Target, a DUF538 family protein from Pentapetalae: MQKPLPELLKDYDLAVGIFPRDATNYEFNEETGKLTVYIPSICEVGYKDSSVLRFSTTVTGYLEKGKLADIDGMKTKVMIWVKVSCISADGGKLHFTAGMKKNQE

Starting antibody Fv: VH: QVQLVQSGAEVRKPGASTKVSCKASGYTFTSYLMHWVRQAPGQGLEWMGIINPEDGDTTYAQKLQGRVTMTRDTSTSTVYMELSSLRSEDTAVYYCARVLSISVRYLSALGYWGQGTLVTVSS VL: QSVLTQPSSVSGTPGQRVTISCSGSSSNIGRTGVNWYQQLPGTAPKLLIYGNDDRPSGVPDRFSGSKSGTSASLAISGLQSEDEADYYCAAREPRSYQLVFGGGTKLTVL

Co-folded model of the target and the binder:
């Protein structure tokens, strides 16, 4: 709220530009680490390698040093659409982890 | 330990269909993408497609689009590959192969392979 | 014809270092990581190298990979008789969402 979302992410050692530039409305609970990002409409961001990142209107996760964990509301297509469950930073690069729903049988 | 156990060898006539199964164990089935790769006798590896077991979404090799269908059954941790309108050049060993990790960067790194299923198409 | 070009065969003697080349284009190797597979006679392929130069657990460090521009190379140092196998490179073609393999290289240990 007080600082721009890219600056918050930088404080947690995550690269800027994870979210669309118009994702300026967010809630962050410092005690639990829960981050909620509000995006005006469902959108996709394409990259030079033909990968695509798709955002729901509400994206949630738990922010910690170098990591955004337990993400909901984000998908990527590299070869096939997968849910993104975690984004972590290592050596100035971002690593994306595909997600699963543990409560399914 | 990760295991992928495929169904047994098959003989089919041209024009028929074949459906090969791949039963997974030793890991959370819906967490890892599964590829299918085939190899004709004496030939190299040919990618057939990929399935996301979580939701059943697929991407197929362009050459096989329209003839191949990949499905899964989450209750039995099994993926299936069905190839229709078989021709003699479809004679091959068919492999299921699981991605090494859940890292999005390495979704094409095939870390675990089934034993292979020989499908022979002969008249 | 394979999208990725490999020599059909290479040979070496025990203890030597051999390399296997994999030539692609800007649409595949030039944009994505290269994986390498070993296939011993009568067996399924085994992942040997991923992401150009990373080894899965259990692959000895005498196997190494590299990439330059649109070409990749697999190097095997300290060649052993059990290294006699077929070797395949692989890379994605991102624009079409495809995975492509090289034609394979038969390594003979003399």
């Amino acid at each position: 709220m007080q600082k721009p979302l890219p600056e918050l992410l930088k404080d947690y050692d995550l690269a800027v530009g994870i979210f669309p530039r118009d994702a300026t409305n967010y809630e962050f609970n410092e005690e639990t680490g829960k981050l909620t990002v509000y995006i005006p409409s469902i959108c996709e961001v394409g990259y030079k390698d033909s990968s695509v990142l798709r955002f729901s209107t509400t994206v949630t996760g738990y922010l910690e040093k170098g990591k955004l964990a337990d993400i909901d509301g984000m998908k990527t297509k590299v070869m096939i659409w997968v849910k993104v469950s975690c984004i972590s930073a290592d050596g100035g690069k971002l690593h994306f982890t595909a997600g699963m729903k543990k409560n399914q049988e | 330990q990760v295991q992928l156990v495929q169904s047994g060898a098959e003989v089919r006539k041209p024009g028929a269909s074949t459906k090969v199964s791949c039963k997974a164990s030793g890991y959370t089935f819906t967490s890892y993408l599964m590829h299918w790769v085939r190899q004709a006798p004496g030939q190299g590896l040919e990618w057939m497609g990929i399935i996301n077991p979580e939701d059943g979404d697929t991407t197929y090799a362009q050459k096989l689009q329209g003839r191949v269908t990949m499905t899964r059954d989450t209750s039995t941790s099994t993926v299936y590959m069905e190839l229709s309108s078989l021709r003699s050049e479809d004679t091959a060993v068919y492999y299921c192969a699981r991605v090494l990790s859940i890292s999005v960067r390495y979704l094409s790194a095939l870390g675990y392979w089934g034993q292979g299923t020989l499908v022979t198409v002969s008249s | 014809q394979s999208v990725l070009t490999q020599p059909s065969s290479v040979s070496g003697t025990p203890g030597q270092r051999v390399t296997i080349s994999c030539s692609g284009s800007s649409s595949n190797i030039g944009r994505t990581g290269v994986n390498w597979y070993q296939q011993l006679p009568g067996t399924a392929p085994k992942l040997l190298i991923y992401g150009n130069d990373d080894r899965p657990s259990g692959v000895p460090d005498r196997f190494s990979g590299s990439k330059s521009g649109t070409s990749a190379s697999l190097a095997i140092s300290g060649l052993q008789s059990e290294d006699e196998a077929d070797y395949y490179c692989a890379a994605r073609e991102p624009r079409s969402y495809q995975l492509v393999f090289g034609g394979g290289t038969k390594l003979t240990v003399l």

H: and L: mark the antibody's heavy and light chains, each numbered sequentially, and residues without a prefix belong to the target. All structures and outcomes here are computed, and none has been tested by experiment.

The site combines strands and loops. At the start, a hydrophobic loop, Val78 to Ile80, lies against both antibody chains. CDR-H3 forms backbone hydrogen bonds with the strand running from Phe96 to Ala98, CDR-H1 touches Met100, and the light chain reaches Lys48 and Ser50. Each step is made on the reference, the best design so far, and compared with it.

Step 1. What does H:Glu54Gly, in CDR-H2, do?

Result: Predicted binding is about the same, and the reference stays. Glycine gives up the salt bridge to Lys83 and makes no steady contact, while L:Tyr97 loses its hydrogen bond to the Ser50 backbone. Neither link appears essential here.

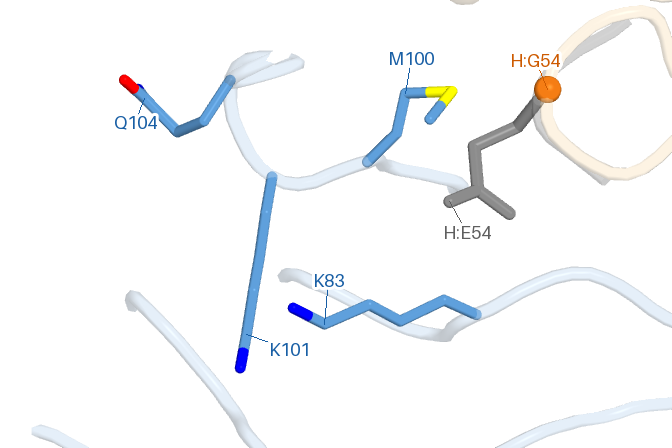
H:Glu54Gly near Lys83 and Met100, with the old side chain gray, the new one orange and target residues blue. These views use one predicted model apiece and draw its polar contacts as dashes; only those that persist from model to model count as bonds in the text.

Step 2. How does H:Ser31Tyr, in CDR-H1, fare?

Result: The design is predicted to bind much as before and is not kept. Tyrosine rests against Met100 as serine does, so the ring finds no new partner. The bond from L:Tyr97 to Ser50 again disappears.

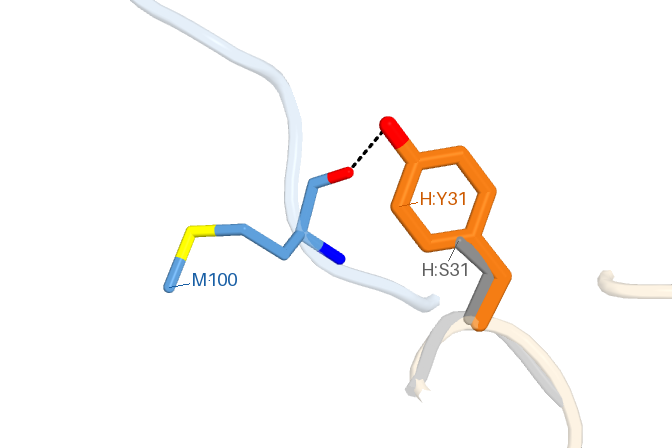
H:Ser31Tyr beside Met100.

Step 3. What follows from H:Asn52Val and H:Glu54Trp in CDR-H2, with L:Arg92Met in CDR-L3?

Result: This design is predicted to bind far worse and is dropped. Valine still touches Ile80, but its side chain cannot replace asparagine's hydrogen bond to the Trp81 backbone. Tryptophan trades the Lys83 salt bridge for contact with Val82, Gly99 and Met100, and methionine keeps the contacts with Val78 and Met79. H:Leu33 also leaves Ile80, and L:Tyr97 loses its Ser50 bond. Since step 1 tolerates losing the salt bridge, the missing Trp81 bond and tryptophan's bulk are likelier causes.

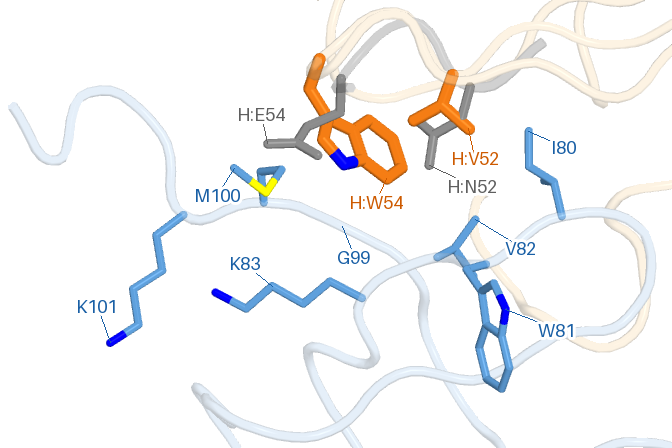
H:Asn52Val and H:Glu54Trp among Ile80, Trp81, Val82, Lys83 and Met100.

Step 4. What happens with H:Asn52Asp, H:Ile102Tyr in CDR-H3 and L:Gln98Tyr in CDR-L3?

Result: The antibody is predicted to bind worse, so the reference holds. Aspartate lacks asparagine's amide donor, and the Trp81 bond is lost. The pose shifts: H:Tyr102 pairs its backbone with Met100 instead of Ala98 and lies along Lys102 to Gln104. L:Tyr98, like the glutamine, only grazes Met79. With so much moving, no single change can be blamed.

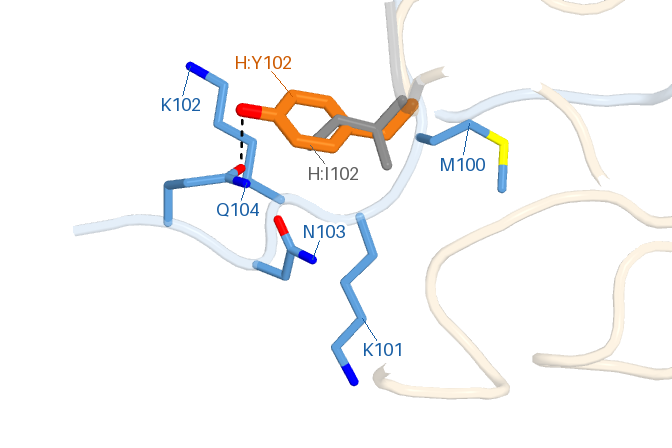
H:Ile102Tyr near Met100 to Gln104, with the old binder laid onto the new pose.

Step 5. How do H:Leu107Val in CDR-H3, L:Arg31Asn in CDR-L1 and L:Tyr97His in CDR-L3 act together?

Result: They are predicted to bind worse and are discarded. H:Val107 meets Met79, where leucine only brushes Val78. L:Asn31 loses arginine's hydrogen bond to the Lys48 backbone, and the shorter L:His97 keeps Lys77 and Met79 but gives up Val78 and the Ser50 bond. H:Ile102 also loses its pairing with Ala98. New polar links to Lys75 and Trp81 apparently do not compensate.

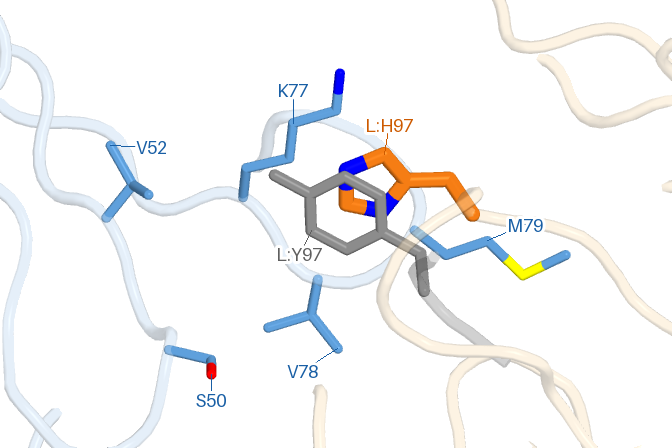
L:Tyr97His near Ser50, Lys77, Val78 and Met79.

Step 6. What comes of H:Thr28Tyr in CDR-H1, H:Ile102Val and L:Pro94Leu in CDR-L3?

Result: Predicted binding hardly moves, and the reference stays. H:Tyr28 loses threonine's contact with Met100, while L:Leu94 settles against Asp49, which proline only skims. H:Val102 preserves both the Thr97 contact and the Ala98 backbone bond, suggesting that isoleucine's extra carbon is dispensable.

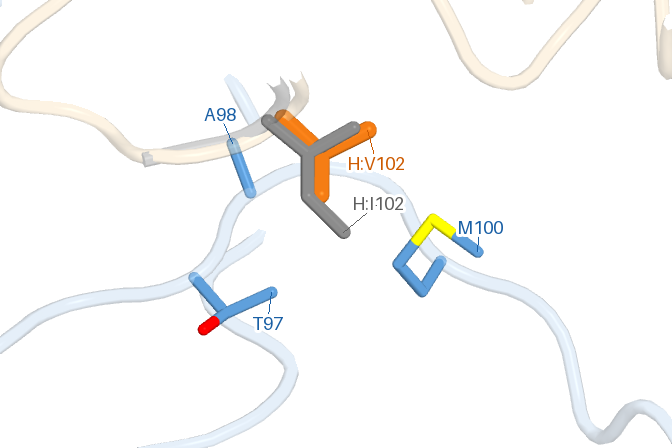
H:Ile102Val beside Thr97, Ala98 and Met100.

Step 7. What is the effect of H:Ser31Asp?

Result: The design is predicted to bind about equally well and is set aside. Aspartate has only a faint contact with Met100 and Lys101 and forms no salt bridge. H:Ile102 gains Lys101, while L:Arg92 leaves Val78. As in step 2, this position seems to contribute little.

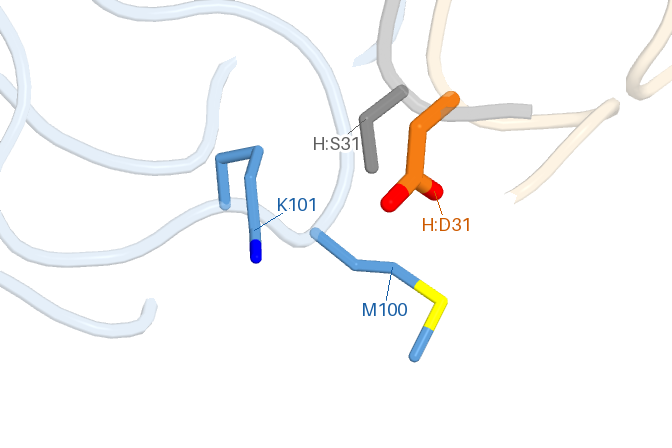
H:Ser31Asp near Met100 and Lys101.

Step 8. How does L:Tyr97Arg fare?

Result: It is predicted to bind better and becomes the reference. Tyrosine lies against Lys77, Val78 and Met79 and hydrogen-bonds to the Ser50 backbone. Arginine keeps that bond and the Lys77 contact, and adds bonds to the backbones of Lys77 and Val78. Its long side chain ends in a group well suited to donating to backbone carbonyls, which probably outweighs the nearby positive charge of Lys77.

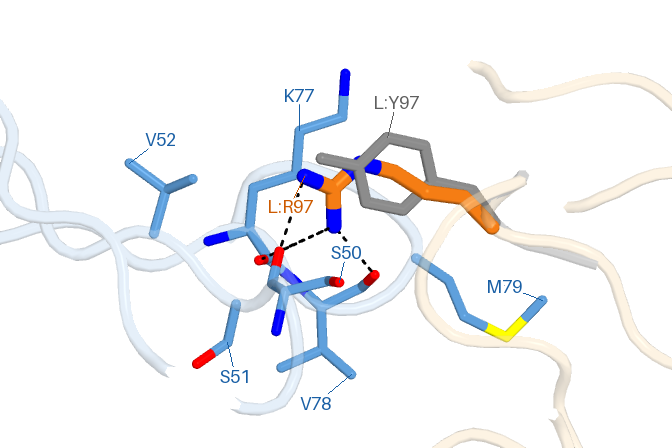
L:Tyr97Arg among Ser50, Lys77, Val78 and Met79.

Step 9. What do H:Ile102Leu, H:Ser103Leu and H:Arg105Lys, all in CDR-H3, do?

Result: The trio is predicted to bind better, and all three changes enter the reference. H:Leu102 keeps the Ala98 backbone bond but leaves Thr97, which H:Val104 picks up. H:Leu103 only grazes the strand, much as serine does. H:Lys105 brushes His95 and no longer sits close to Lys93 as arginine does, while H:Leu107 gains Val82. Less repulsion and a better-seated loop may both help, but the credit cannot be divided.

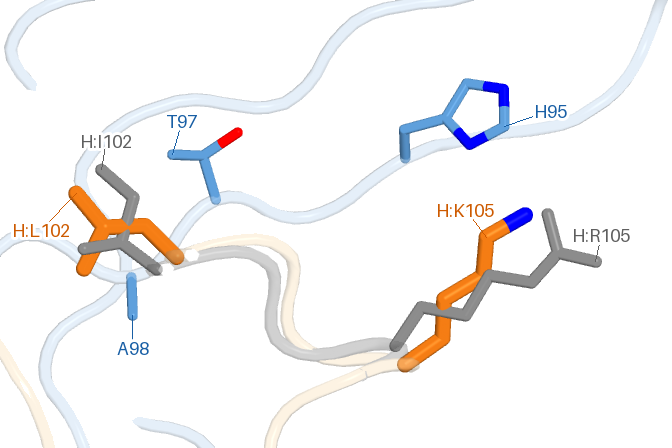
H:Ile102Leu and H:Arg105Lys beside His95, Thr97 and Ala98.

Step 10. What happens with L:Arg31Val?

Result: No real difference in binding is predicted, so the reference stands. By now the arginine only skims Lys48 and Asp49, and valine makes no steady contact. There seems to be little here to lose.

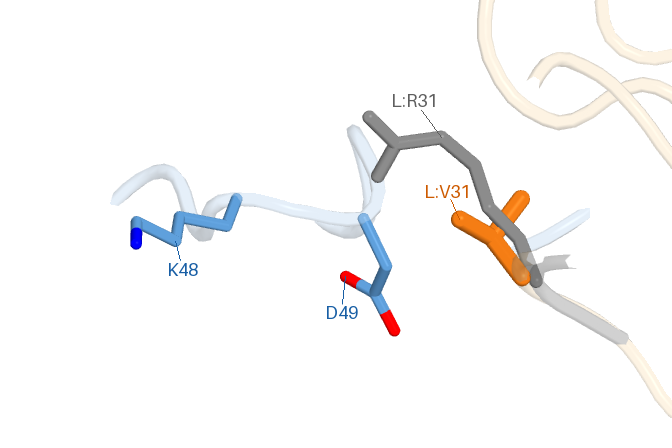
L:Arg31Val near Lys48 and Asp49.

Step 11. What does H:Thr59Leu, in CDR-H2, bring?

Result: Predicted binding stays level, and the change is not kept. Leucine replaces threonine's hydrogen bond to the Met79 backbone with hydrophobic contact on Met79 and Ile80. The light chain gains links to Asp49, Ser50 and Met79, but H:His35 leaves Met79, and H:Asn52 and H:Asp57 leave Ile80. Gains and losses appear to cancel.

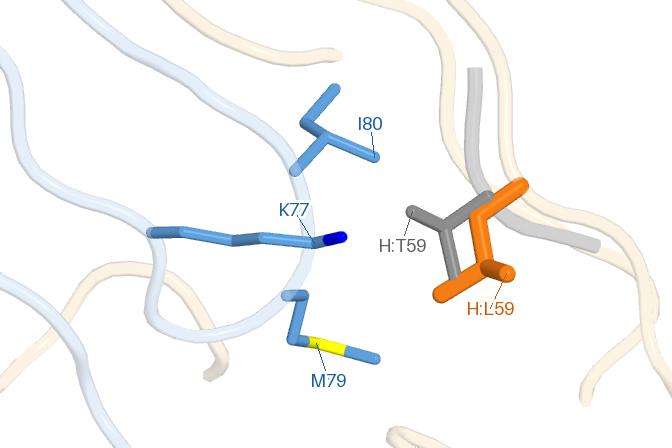
H:Thr59Leu beside Lys77, Met79 and Ile80.

Step 12. How does the combination of H:Thr28Lys, H:Leu107Trp and L:Leu99Thr in CDR-L3 do?

Result: It is predicted to bind far worse and is rejected. H:Lys28 reaches Lys102, where threonine has no partner, and L:Thr99 stays as marginal to Met79 as leucine. Tryptophan extends leucine's Val82 contact to Thr76, Val78 and Ala98. The added contacts do not explain the decline, though the ring may crowd the space between loop and strand.

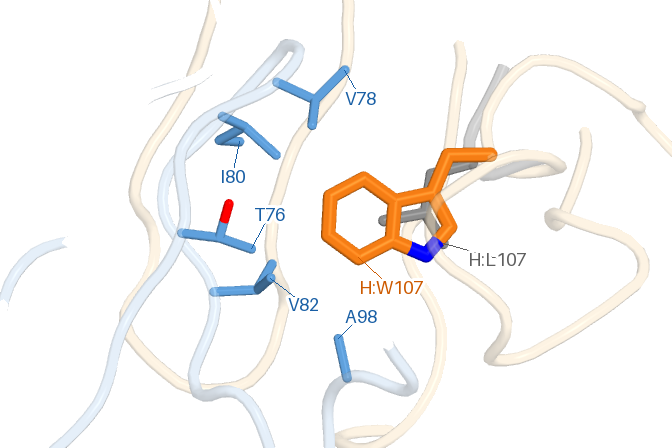
H:Leu107Trp among Thr76, Val78, Ile80, Val82 and Ala98.

Step 13. What follows from H:Leu102Arg?

Result: Binding is predicted to be essentially unchanged, and leucine stays. Arginine keeps the backbone pairing with Ala98, adds a side-chain bond to that backbone and takes over Thr97 from H:Val104. The pairing survives with isoleucine, valine, leucine and arginine, and it may matter more than the side chain.

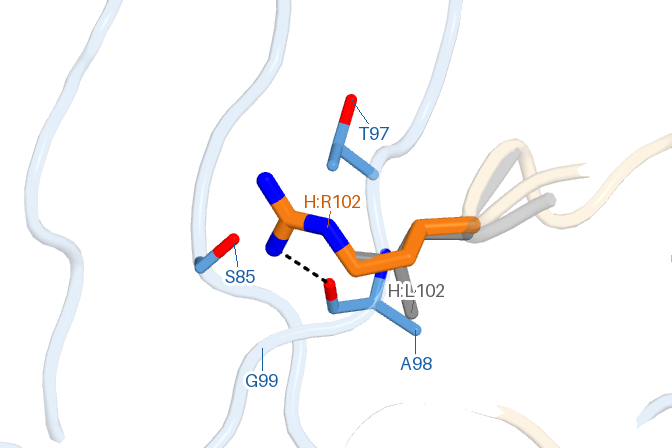
H:Leu102Arg near Ser85, Thr97, Ala98 and Gly99.

Step 14. What about H:Thr30Gln in CDR-H1, H:Asp57Ile in CDR-H2 and L:Arg97Leu?

Result: Predicted binding is worse, and the reference remains. H:Gln30 loses a faint contact with Met100, and H:Ile57 touches Ile80 as aspartate does. L:Leu97 still lies against Lys77, but its nonpolar side chain cannot bond to the backbones of Ser50, Lys77 and Val78. Given step 8, that loss is the likeliest cause.

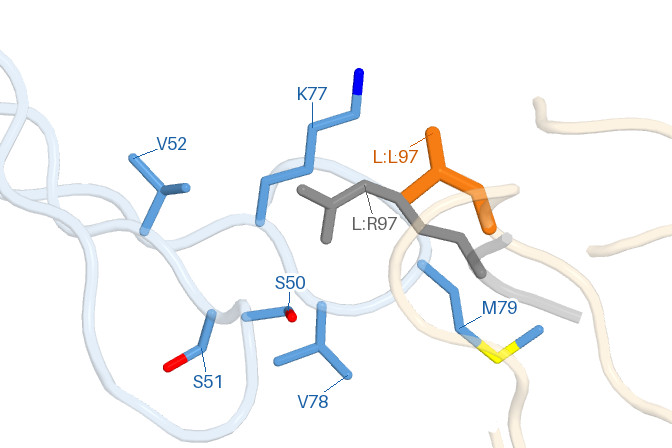
L:Arg97Leu among Ser50, Lys77, Val78 and Met79.

Step 15. What do H:Asp57Met, H:Leu107Trp and L:Arg95Ser in CDR-L3 produce?

Result: The design is predicted to bind far worse and is dropped. H:Met57 keeps the Ile80 contact, and L:Ser95, like the arginine, only brushes Ser50. Tryptophan again spreads beyond Val82, to Thr76 and Ala98. As the only change shared with step 12, it is the main suspect, although it is never tried alone.

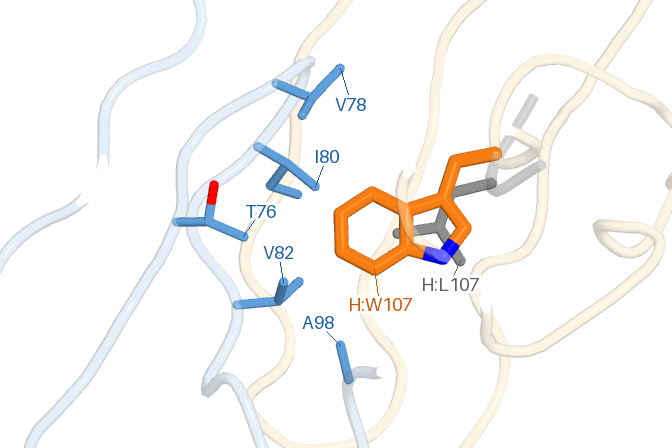
H:Leu107Trp near Thr76, Val78, Val82 and Ala98.

Step 16. How do H:Thr28Pro, H:Ser31Arg and H:Val104Thr in CDR-H3 fare?

Result: They are predicted to bind about as well as the reference, which stays. Proline, like threonine, has no steady partner, and H:Arg31 makes fuller contact with Met100 than serine. H:Thr104 gives up valine's contacts with Thr76, Thr97 and Ala98, and H:Leu107 leaves Val82. However, the Phe96 backbone pairing holds and the new hydroxyl adds a bond there, perhaps offsetting the lost packing.

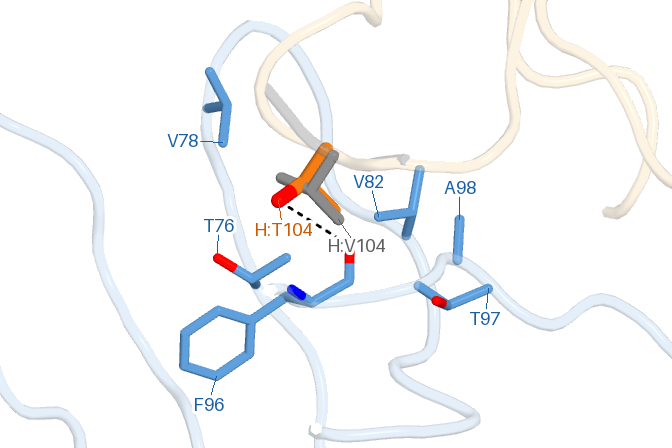
H:Val104Thr among Thr76, Phe96, Thr97 and Ala98.

Step 17. What is the effect of H:Asp57Ser, H:Leu102Arg and L:Arg95Met?

Result: Predicted binding is again similar, and none is kept. H:Ser57 loosens the Ile80 contact, L:Met95 remains peripheral to Ser50, and H:Arg102 repeats its extra bond to Ala98. L:Arg97 loses its bond to Lys77 but keeps those to Ser50 and Val78, which may suffice.

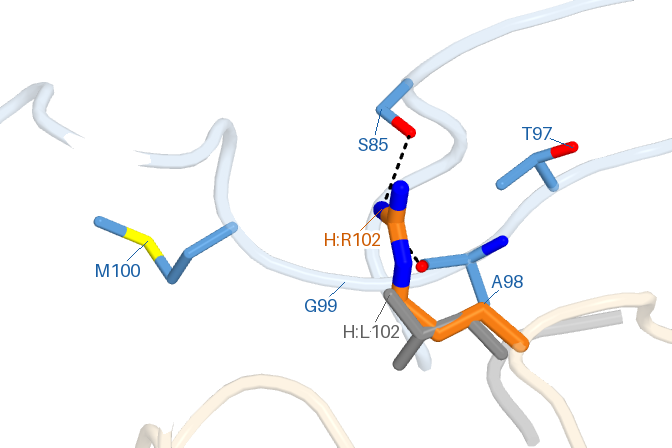
H:Leu102Arg beside Thr97, Ala98, Gly99 and Met100.

Step 18. What happens with H:Val99Ile in CDR-H3, L:Gly33Leu in CDR-L1 and L:Pro94Ala?

Result: This set is predicted to bind better and becomes the reference. Neither H:Ile99 nor L:Leu33 makes steady target contact, and nor do the residues they replace. L:Ala94 rests against Asp49, which proline only skims, and L:Arg92 gains a salt bridge and a hydrogen bond to that residue, while H:Asn52 slips off Ile80. The changes may reposition CDR-L3, but none is isolated, and the same salt bridge comes with no net gain in step 11.

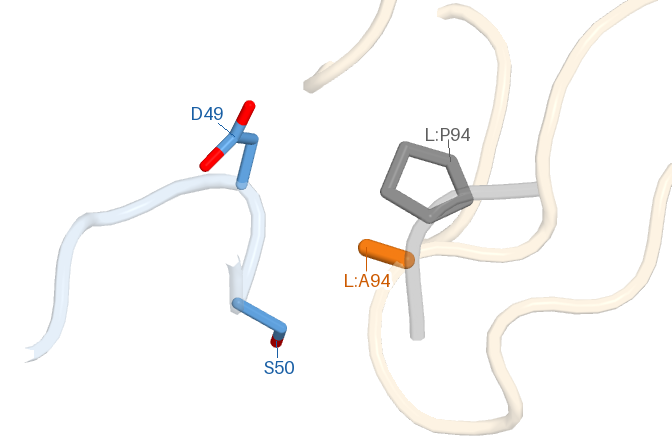
L:Pro94Ala beside Asp49 and Ser50.

The best design overall comes from step 18 and carries H:Val99Ile, H:Ile102Leu, H:Ser103Leu, H:Arg105Lys, L:Gly33Leu, L:Pro94Ala and L:Tyr97Arg. It is predicted to bind far better than the start, with a confidently modelled interface.

Final antibody Fv: VH: QVQLVQSGAEVRKPGASTKVSCKASGYTFTSYLMHWVRQAPGQGLEWMGIINPEDGDTTYAQKLQGRVTMTRDTSTSTVYMELSSLRSEDTAVYYCARILSLLVKYLSALGYWGQGTLVTVSS VL: QSVLTQPSSVSGTPGQRVTISCSGSSSNIGRTLVNWYQQLPGTAPKLLIYGNDDRPSGVPDRFSGSKSGTSASLAISGLQSEDEADYYCAAREARSRQLVFGGGTKLTVL

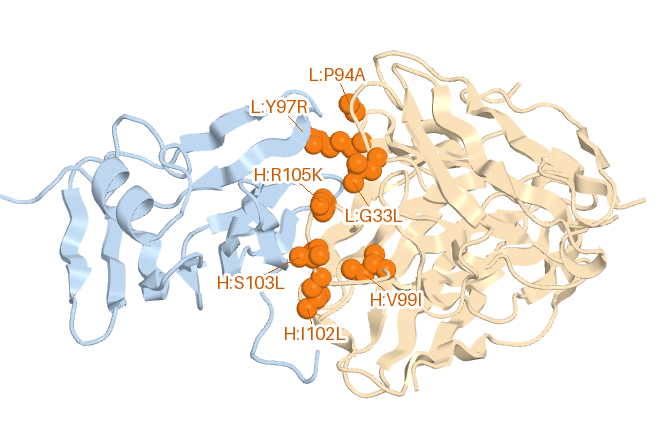
The final complex, with the target pale blue, the binder pale orange and side chains that differ from the start as orange spheres.

For this target, the predictions favor hydrogen bonds to exposed backbone around a snug hydrophobic center. The clearest preference is for L:Arg97, a long donor reaching Ser50, Lys77 and Val78. H:Asn52 supplies an amide donor for Trp81, and CDR-H3 pairs with Ala98 and Phe96 through H:Leu102, which tolerates several side chains, and H:Val104, where a small branched one fits. H:Leu33, H:His35, H:Trp47 and H:Ile50 cover Met79, Ile80 and Val82, with the medium-sized H:Leu107 against Val82. At the edge, the best design sets L:Arg92 and the small L:Ala94 against Asp49.

The predictions give little reason to work on H:Ser31 or L:Arg31, or to protect the Lys83 salt bridge. They weigh against H:Trp107 above all, and also against replacing H:Asn52, introducing H:Tyr102, or using L:His97 or L:Leu97, although each of these appears only alongside other changes. Touching more of the target does not by itself improve predicted binding.